How does an antibody grip a surface where acidic side chains crowd together beside arginines, a tryptophan and small nonpolar patches? That is the problem posed by this site, formed by helices and loops on a PqqD family protein from an unclassified Sphingomonas.

Target sequence: MTLAPSAVLSRSATLIEAEVDDELLGLHIDSGLCYGLNATAAAIWNRIATPLRFDTLVDWLVDEFSVAHDQCVVEASALIAELAADGLIRIDGDPAH

Starting antibody Fv: VH: QVQLTESGPGLVAPSQSLSITCTVSGFSLSEDRVHWVRQPPGKGLEWLVVIEHDGDTDYNSALKSRLSISKDNSKSQVFLKMNSLQTDDTAMYYCARDKSMSYWGQGTTLTVSS VL: DIELTQSPATLSVTPGDSVSLSCRASQSVSEGLHWYQQKSHESPRLLIKYVNTRHSGIPSRFSGSGSGTDFTLSINSVETEDFGMYFCQQNEDYPATFGGGTKLEIK

Structure prediction before any mutation:
């Protein structure tokens, strides 16, 4: 359900990116697929340009968006799982993923 | 609007105990962490302790035997206790919110003097 | 405990100069490195969080860079209100620690 705090997140795809306000449009050249990343997904994508632990990402999101810590863990885990299922994010160090 | 306000005794004799309170508003103590940081006059910042949203704590290694932290979520208050005060504990004491310490109180001065 | 070493201890500049302040960690702090400004008789003010993320309301002349153990705060075209103390802080691993500070003063 939620990612392990020590899980390491990294990008697993290269996108041609265009920013529109706080959102991101991405074209995956190899597959030709286009992705729309809302403000939260765009923030996560931008933050993991270098590999990052999930607990550090959560701390950053809580600081940046002033949200409750435990709710952020749940929502960020769900969003990261969606991005991983699309092949955009790689999750290392989490047995459930 | 997030606010933190420190309150304490101002002047304390050596060997006594410090008890100071951080009162918060604009967020719930069940949502994020609060730190205590002190600054001796004319010197740098020294991190003391954190209490996490879930009540977990971590302490400055050199001061751990003299420090304790607690909170009352319903009163929006965080409490710092420090035992066995000496004159070099004289400092401004701040509380601060979140991991990156984005929000600071104005601080409260503690003077340890006989 | 992770020791943070800031250099130089004092930096004297003229308004309009561009400067870099160094913070070096005794072991990797990954991205858990933050920068604060403190003016005389004021509380510390967060400038840069997580190495390179500017805090809300901080002017764009402030930027952060680095990774692992070696970090830099850059100020492009110093303004008169920028003079004061600058501290780096890590809290990747508790206990959190502060650097000793760099004083930015007018030449």
């Amino acid at each position: 359900m939620t990612l392990a705090p020590s899980a390491v997140l990294s990008r697993s795809a290269t996108l041609i990116e265009a920013e529109v306000d706080d959102e991101l449009l991405g074209l995956h050249i190899d597959s030709g697929l286009c992705y729309g990343l809302n403000a939260t997904a765009a923030a996560i994508w931008n933050r993991i340009a270098t590999p990052l632990r999930f607990d550090t990402l959560v701390d950053w999101l809580v600081d940046e968006f002033s949200v409750a810590h435990d709710q952020c863990v749940v929502e960020a885990s769900a969003l990261i799982a969606e991005l991983a299922a699309d092949g955009l994010i790689r999750i290392d160090g989490d047995p459930a993923h | 609007q997030v606010q933190l306000t420190e309150s304490g005794p101002g002047l304390v004799a050596p060997s006594q105990s410090l008890s100071i309170t951080c009162t918060v508003s604009g967020f719930s103590l069940s949502e994020d962490r609060v730190h205590w940081v002190r600054q001796p006059p004319g010197k740098g910042l020294e991190w003391l302790v954190v209490i996490e949203h879930d009540g977990d704590t971590d302490y400055n290694s050199a001061l751990k035997s003299r420090l304790s932290i607690s909170k009352d979520n319903s009163k929006s208050q965080v409490f710092l206790k420090m035992n066995s005060l000496q004159t070099d504990d004289t400092a401004m004491y701040y509380c601060a919110r979140d991991k990156s310490m984005s929000y600071w109180g104005q601080g409260t001065t503690l003077t340890v003097s006989s | 405990d992770i020791e943070l070493t800031q250099s130089p201890a004092t930096l004297s500049v003229t308004p309009g100069d561009s400067v870099s302040l160094s913070c070096r960690a005794s072991q990797s702090v990954s991205e858990g490195l933050h920068w604060y400004q403190q003016k005389s008789h004021e509380s510390p003010r967060l400038l840069i969080k997580y190495v390179n993320t500017r805090h809300s309301g901080i002017p764009s002349r402030f930027s952060g860079s680095g990774s692992g153990t070696d970090f830099t705060l850059s100020i492009n075209s110093v303004e008169t209100e920028d003079f004061g103390m600058y501290f780096c802080q890590q809290n990747e691993d508790y206990p959190a620690t502060f650097g000793g500070g760099t004083k930015l003063e007018i030449k």

All structures and outcomes here are computed predictions, untested by experiment. Antibody residues are marked heavy or light and numbered sequentially along each chain; all other residues belong to the target. Each trial is compared with the reference, the best design up to that point.

Trial 1 changes heavy Glu31 to Val and heavy Lys99 to Tyr. The CDR-H1 glutamate rests against Ala68 and shares a backbone hydrogen bond with His69. The CDR-H3 lysine forms a salt bridge with Asp59, and its backbone bonds to Asp63. Does this variant enhance binding?

Prediction: No, it reduces binding, and the starting design remains the reference. The variant cannot be placed reliably on the target. Losing the salt bridge may matter, but either mutation could be responsible.

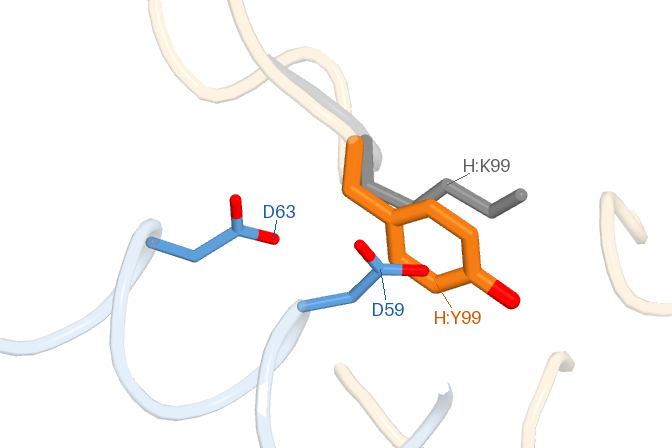
Heavy Lys99 to Tyr, overlaid on the reference pose, with the old side chain gray, the new one orange, and target Asp59 and Asp63 blue. The close-ups each come from a single predicted structure, whose polar contacts are dashed; some don't hold up in repeat predictions, and the text doesn't count them.

Trial 2 changes heavy Asp32 to Asn and light Tyr50 to Met. The CDR-H1 aspartate sits near the like charge of Asp63. The CDR-L2 tyrosine lies against Arg47, Asp59, Trp60 and Asp63, hydrogen bonding to the last. Which binds more tightly, the variant or the reference?

Prediction: The reference does. No dependable pose emerges. Losing the ring's broad contact may outweigh any relief of repulsion, though the two effects are not separated.

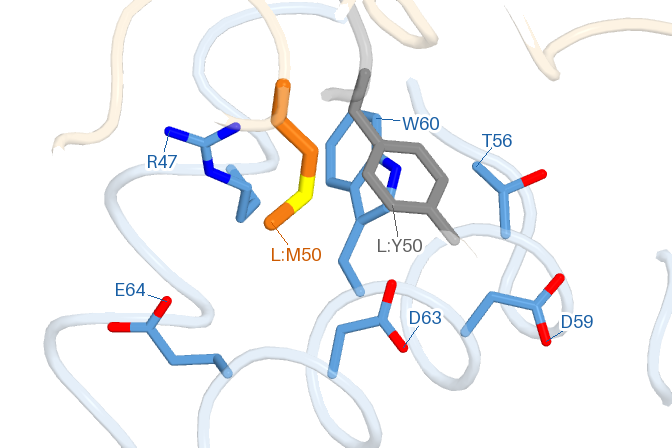
Light Tyr50 to Met, with target Arg47, Asp59, Trp60 and Asp63.

Trial 3 changes light Thr53 to Arg in CDR-L2, where the threonine hydrogen bonds to Arg47 and Trp60. Does this strengthen binding?

Prediction: No, binding gets weaker. The new contacts are uncertain, but a long, positive side chain probably fits poorly beside Arg47.

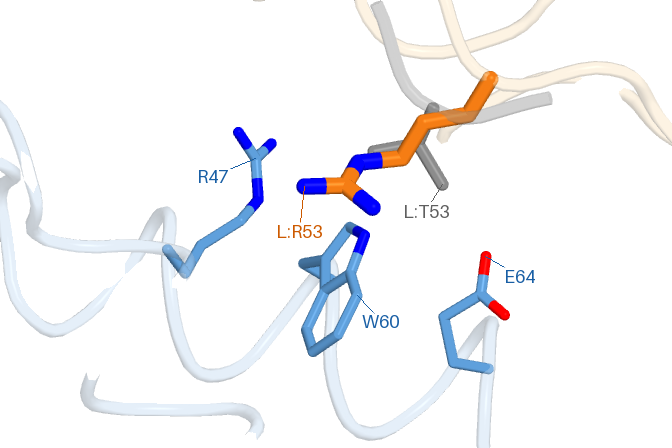
Light Thr53 to Arg, with target Arg47, Trp60 and Glu64.

Trial 4 changes light Glu31 to Gln in CDR-L1. The glutamate makes a salt bridge with Arg47 and a hydrogen bond to Thr50. Does the mutation help or hurt?

Prediction: It helps, and the variant becomes the reference. Glutamine hydrogen bonds to Thr50 and to both the side chain and backbone of Arg47, and touches Leu52. Its amide can donate as well as accept hydrogen bonds, which may repay the lost charge pair. Elsewhere, light Glu92 engages Arg53 and Thr56, while heavy Glu31 lets go of Ala68 and His69.

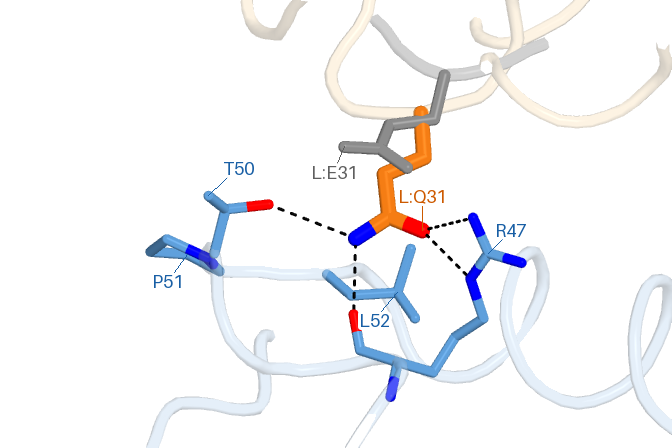
Light Glu31 to Gln, with target Arg47, Thr50, Pro51 and Leu52.

Trial 5 changes light Asn52 to Gln, lengthening a CDR-L2 side chain that hydrogen bonds to Arg47. Is the effect on affinity positive, negative or null?

Prediction: Strongly negative. The complex has no reliable arrangement. Since the amide is preserved, the likely difficulty is the extra methylene, which could push it out of position.

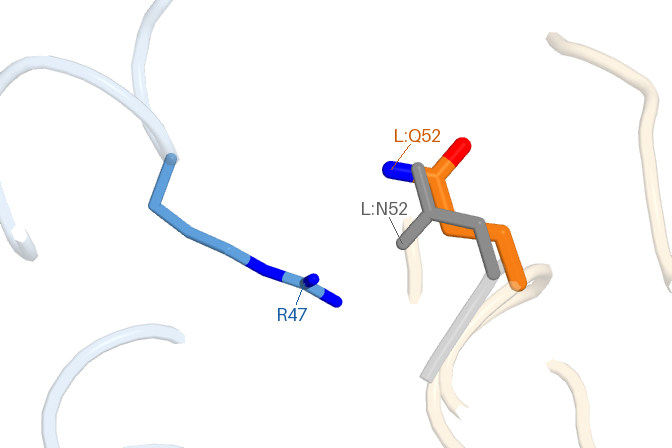
Light Asn52 to Gln, with target Arg47.

Trial 6 changes light Ser30 to Asp and light His55 to Gln. The CDR-L1 serine only grazes Pro51 and Leu52, and the CDR-L2 histidine has no lasting contact with the target. Does the pair reduce binding?

Prediction: No, it increases it, and both mutations are carried forward. Neither new residue holds the target steadily. Heavy Glu31 regains Ala68 and His69, while some light chain contacts lapse, including the bond from light Gln31 to the Arg47 backbone. These shifts do not clearly explain the gain.

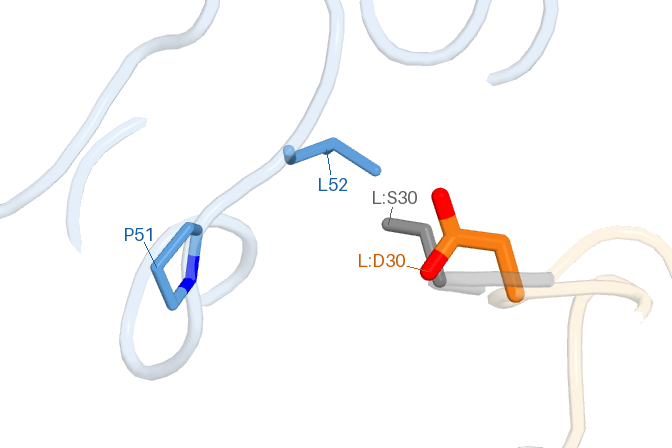
Light Ser30 to Asp, with target Pro51 and Leu52.

Trial 7 changes heavy Arg33 to Glu in CDR-H1, where the arginine forms a salt bridge with Asp59. Does this variant enhance binding?

Prediction: No, it greatly reduces binding. Its placement is unresolved, but the charge reversal presumably turns attraction to Asp59 into repulsion.

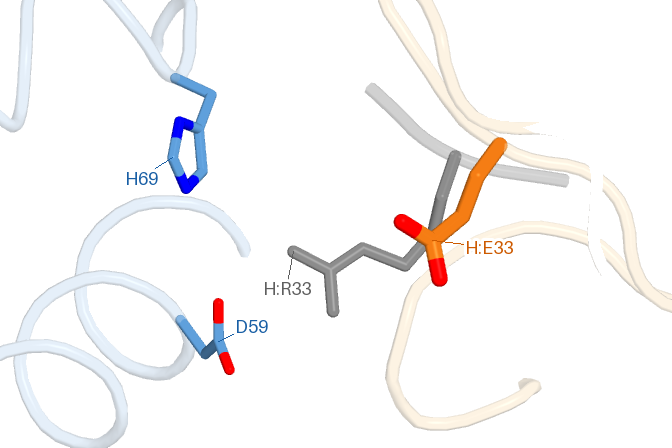
Heavy Arg33 to Glu, with target Asp59 and His69.

Trial 8 changes heavy Ser100 to Asn and light Glu92 to Tyr. The CDR-H3 serine holds Asp63 through backbone and side chain hydrogen bonds, and the CDR-L3 glutamate bonds to Thr56. Which binds more tightly, the variant or the reference?

Prediction: The reference, by a wide margin. The tyrosine lies against Arg53 and hydrogen bonds to it, but the asparagine scarcely meets Asp63, and heavy Glu31 loses its contacts. The loosened hold on Asp63 is a plausible cause, although neither mutation is tested alone.

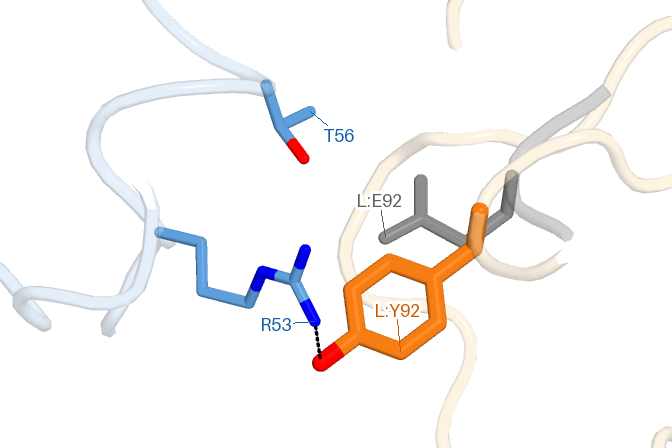
Light Glu92 to Tyr, with target Arg53 and Thr56.

Trial 9 changes heavy Asp98 to Tyr. This CDR-H3 aspartate presses against Asp63 despite their shared negative charge. Does the mutation strengthen binding?

Prediction: No, binding gets weaker. Tyrosine contacts Val62 and Asp63 and hydrogen bonds to Ser66, but neighbouring heavy Lys99 loses its backbone bond to Asp63. The bulky ring may disturb the loop enough to outweigh the relief of repulsion.

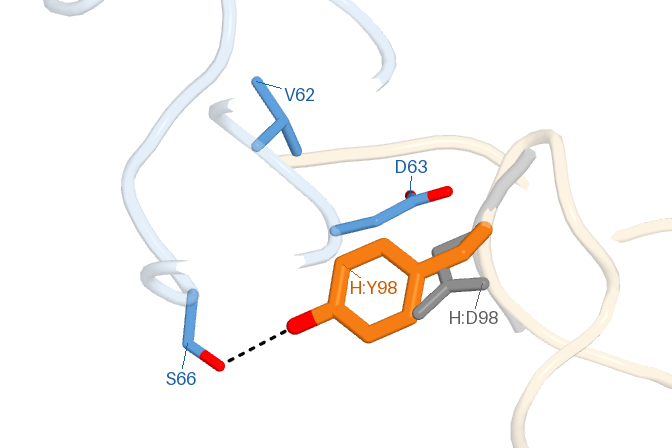
Heavy Asp98 to Tyr, with target Val62, Asp63 and Ser66.

Trial 10 changes light Tyr50 to Ser. In the reference, the tyrosine nestles against Asp59, Trp60 and Asp63. It hydrogen bonds to Asp63 and the Asp59 backbone, and its own backbone bonds to Arg47. Does the mutation help or hurt?

Prediction: It hurts badly, leaving no trustworthy pose. Serine keeps a hydroxyl but is probably too short to reach the same partners or fill the ring's space.

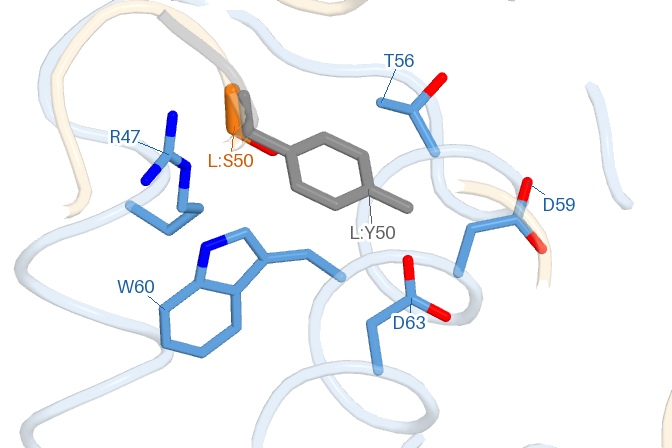
Light Tyr50 to Ser, overlaid on the reference pose, with target Arg47, Asp59, Trp60 and Asp63.

Trial 11 changes light Tyr50 to Asn, putting an amide where the ring meets Asp59, Trp60 and Asp63. Is the effect on affinity positive, negative or null?

Prediction: Strongly negative. Again the contacts cannot be assigned. Together with serine, this suggests that a small polar group cannot replace the aromatic surface.

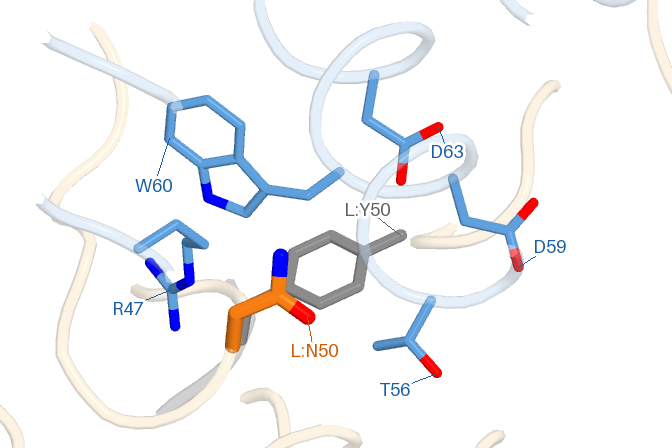
Light Tyr50 to Asn, overlaid on the reference pose, with target Arg47, Asp59, Trp60 and Asp63.

Trial 12 changes heavy Asp32 to Phe, replacing the CDR-H1 carboxylate that lies near Asp63. Does this reduce binding?

Prediction: No, it increases it, and the variant becomes the reference. The ring settles against Val62, Ser66 and Val67. Heavy Arg97 gains a hydrogen bond to Ser66, and light Lys49 touches Asp63. The benefit probably comes from removing a repulsive charge and covering a largely nonpolar patch.

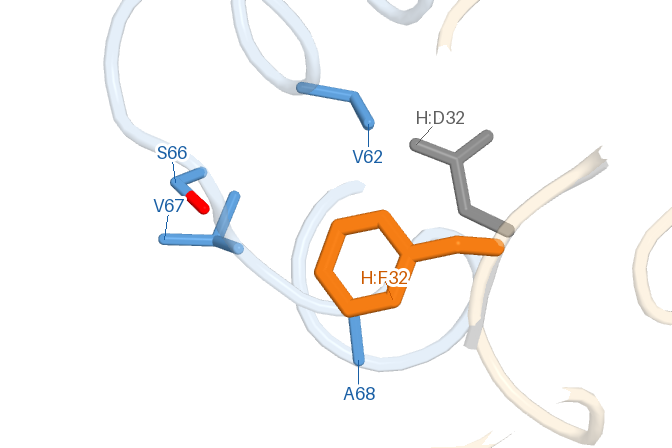
Heavy Asp32 to Phe, with target Val62, Ser66, Val67 and Ala68.

Trial 13 changes heavy Phe32 to His and light Tyr50 to Phe. The old heavy chain ring covers Val62, Ser66 and Val67, while the tyrosine lies on Trp60 and bonds to Asp59 and Asp63. Does this variant enhance binding?

Prediction: No, binding is about the same, so the reference stays. Histidine touches only Ser66. The new phenylalanine loses the hydroxyl's bonds but keeps the backbone bond to Arg47 and contacts Thr56, Asp59, Trp60 and Asp63. Unless the mutations offset each other, the ring matters more than the hydroxyl at light position 50, and covering the valines is optional at heavy position 32.

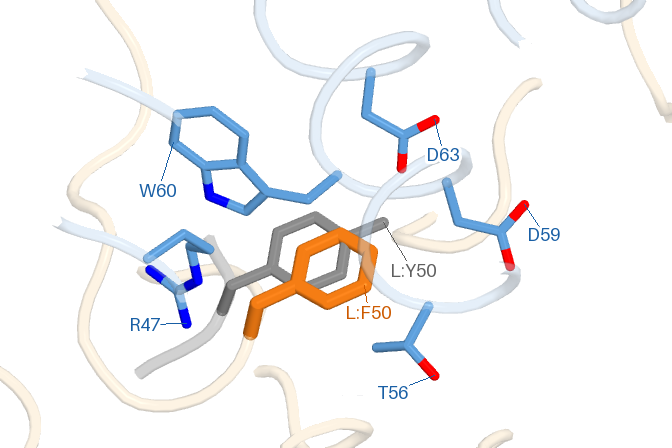
Light Tyr50 to Phe, with target Arg47, Thr56, Asp59, Trp60 and Asp63.

Trial 14 changes heavy Asp58 to Tyr, at a CDR-H2 position with no consistent target contact. Which binds more tightly, the variant or the reference?

Prediction: Neither; they look equivalent, and the reference is kept. The tyrosine also finds no steady partner, which likely explains the tie. Heavy Glu31 loses its backbone bond to His69 at no evident cost.

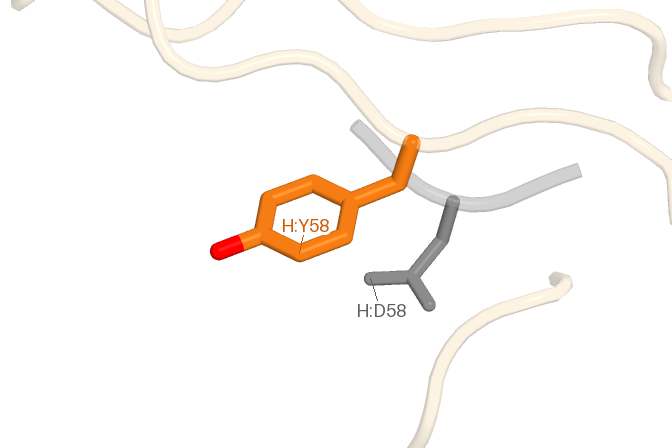
Heavy Asp58 to Tyr, with no target residue close enough to be drawn.

Trial 15 changes heavy Ser100 to Glu, replacing the CDR-H3 serine whose hydroxyl and backbone both bond to Asp63. Does this strengthen binding?

Prediction: No, binding gets much weaker. No convincing pose is found, but glutamate would bring extra bulk and a like charge to Asp63. The earlier asparagine variant also fits a preference for a small hydrogen bond donor here.

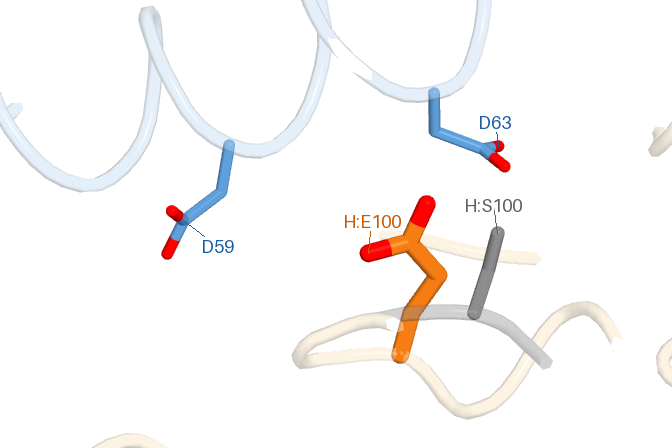
Heavy Ser100 to Glu, with target Asp59 and Asp63.

Trial 16 changes heavy Asp54 to Asn in CDR-H2 and light Gly32 to Leu in CDR-L1. Neither original residue keeps contact with the target. Does the pair help or hurt?

Prediction: It helps, and both mutations are kept. Leucine reaches Thr56, while the asparagine has no stable partner. Light Asp30 gains a salt bridge with Arg53, light Gln31 bonds to the Pro51 backbone, and light Tyr50 touches Thr56, although heavy Lys99 loses its salt bridge with Asp59. Leucine may fill a gap, but shedding a negative charge could also help against this acidic site.

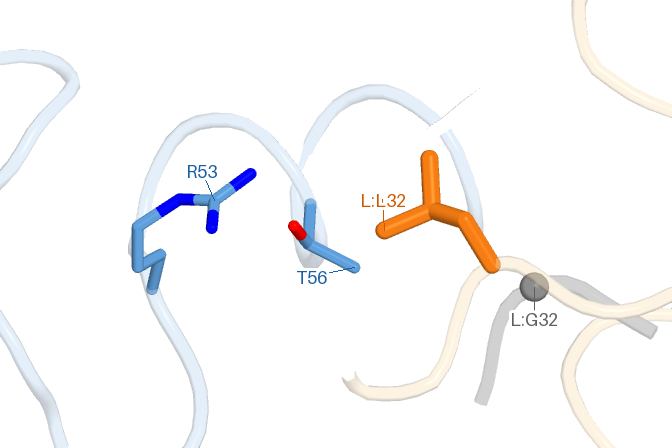
Light Gly32 to Leu, with target Arg53 and Thr56.

Which design is best overall? The trial 16 variant, which is predicted to bind far better than the start. It carries heavy Asp32 to Phe, heavy Asp54 to Asn, light Ser30 to Asp, light Glu31 to Gln, light Gly32 to Leu and light His55 to Gln.

Final sequences: VH: QVQLTESGPGLVAPSQSLSITCTVSGFSLSEFRVHWVRQPPGKGLEWLVVIEHNGDTDYNSALKSRLSISKDNSKSQVFLKMNSLQTDDTAMYYCARDKSMSYWGQGTTLTVSS VL: DIELTQSPATLSVTPGDSVSLSCRASQSVDQLLHWYQQKSHESPRLLIKYVNTRQSGIPSRFSGSGSGTDFTLSINSVETEDFGMYFCQQNEDYPATFGGGTKLEIK

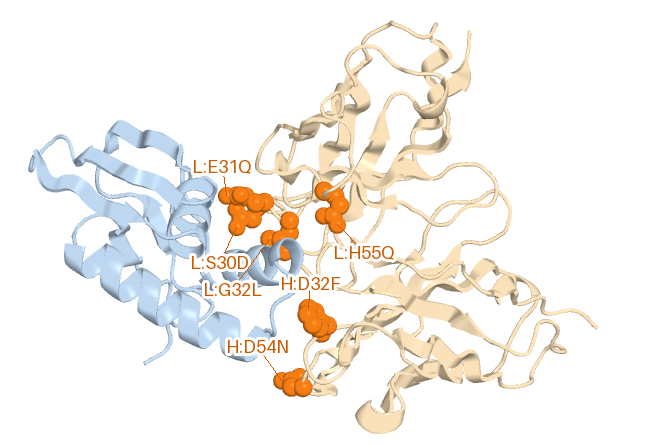
The whole final complex, with the target pale blue, the binder pale orange, and side chains that differ from the start as orange spheres.

What does this target want from a binder? The predictions favor an interface centred on Asp59, Trp60 and Asp63, met by an aromatic ring at light 50, a positive side chain at heavy 33 and a small hydrogen bond donor at heavy 100. Around Arg47, they favor neutral polar residues of the proper length: light Gln31, light Asn52 and light Thr53. An uncharged ring suits heavy 32, near Ser66. The best design also sets light Leu32 against Thr56, and light Asp30 and light Glu92 against Arg53, though their individual contributions are untested.

The predictions disfavor glutamate at heavy 33 or 100, longer side chains at light 52 or 53, and small polar replacements for the light 50 ring. They also caution against bulk at heavy 98, where removing an apparent charge clash and adding contacts still leaves modelled binding weaker.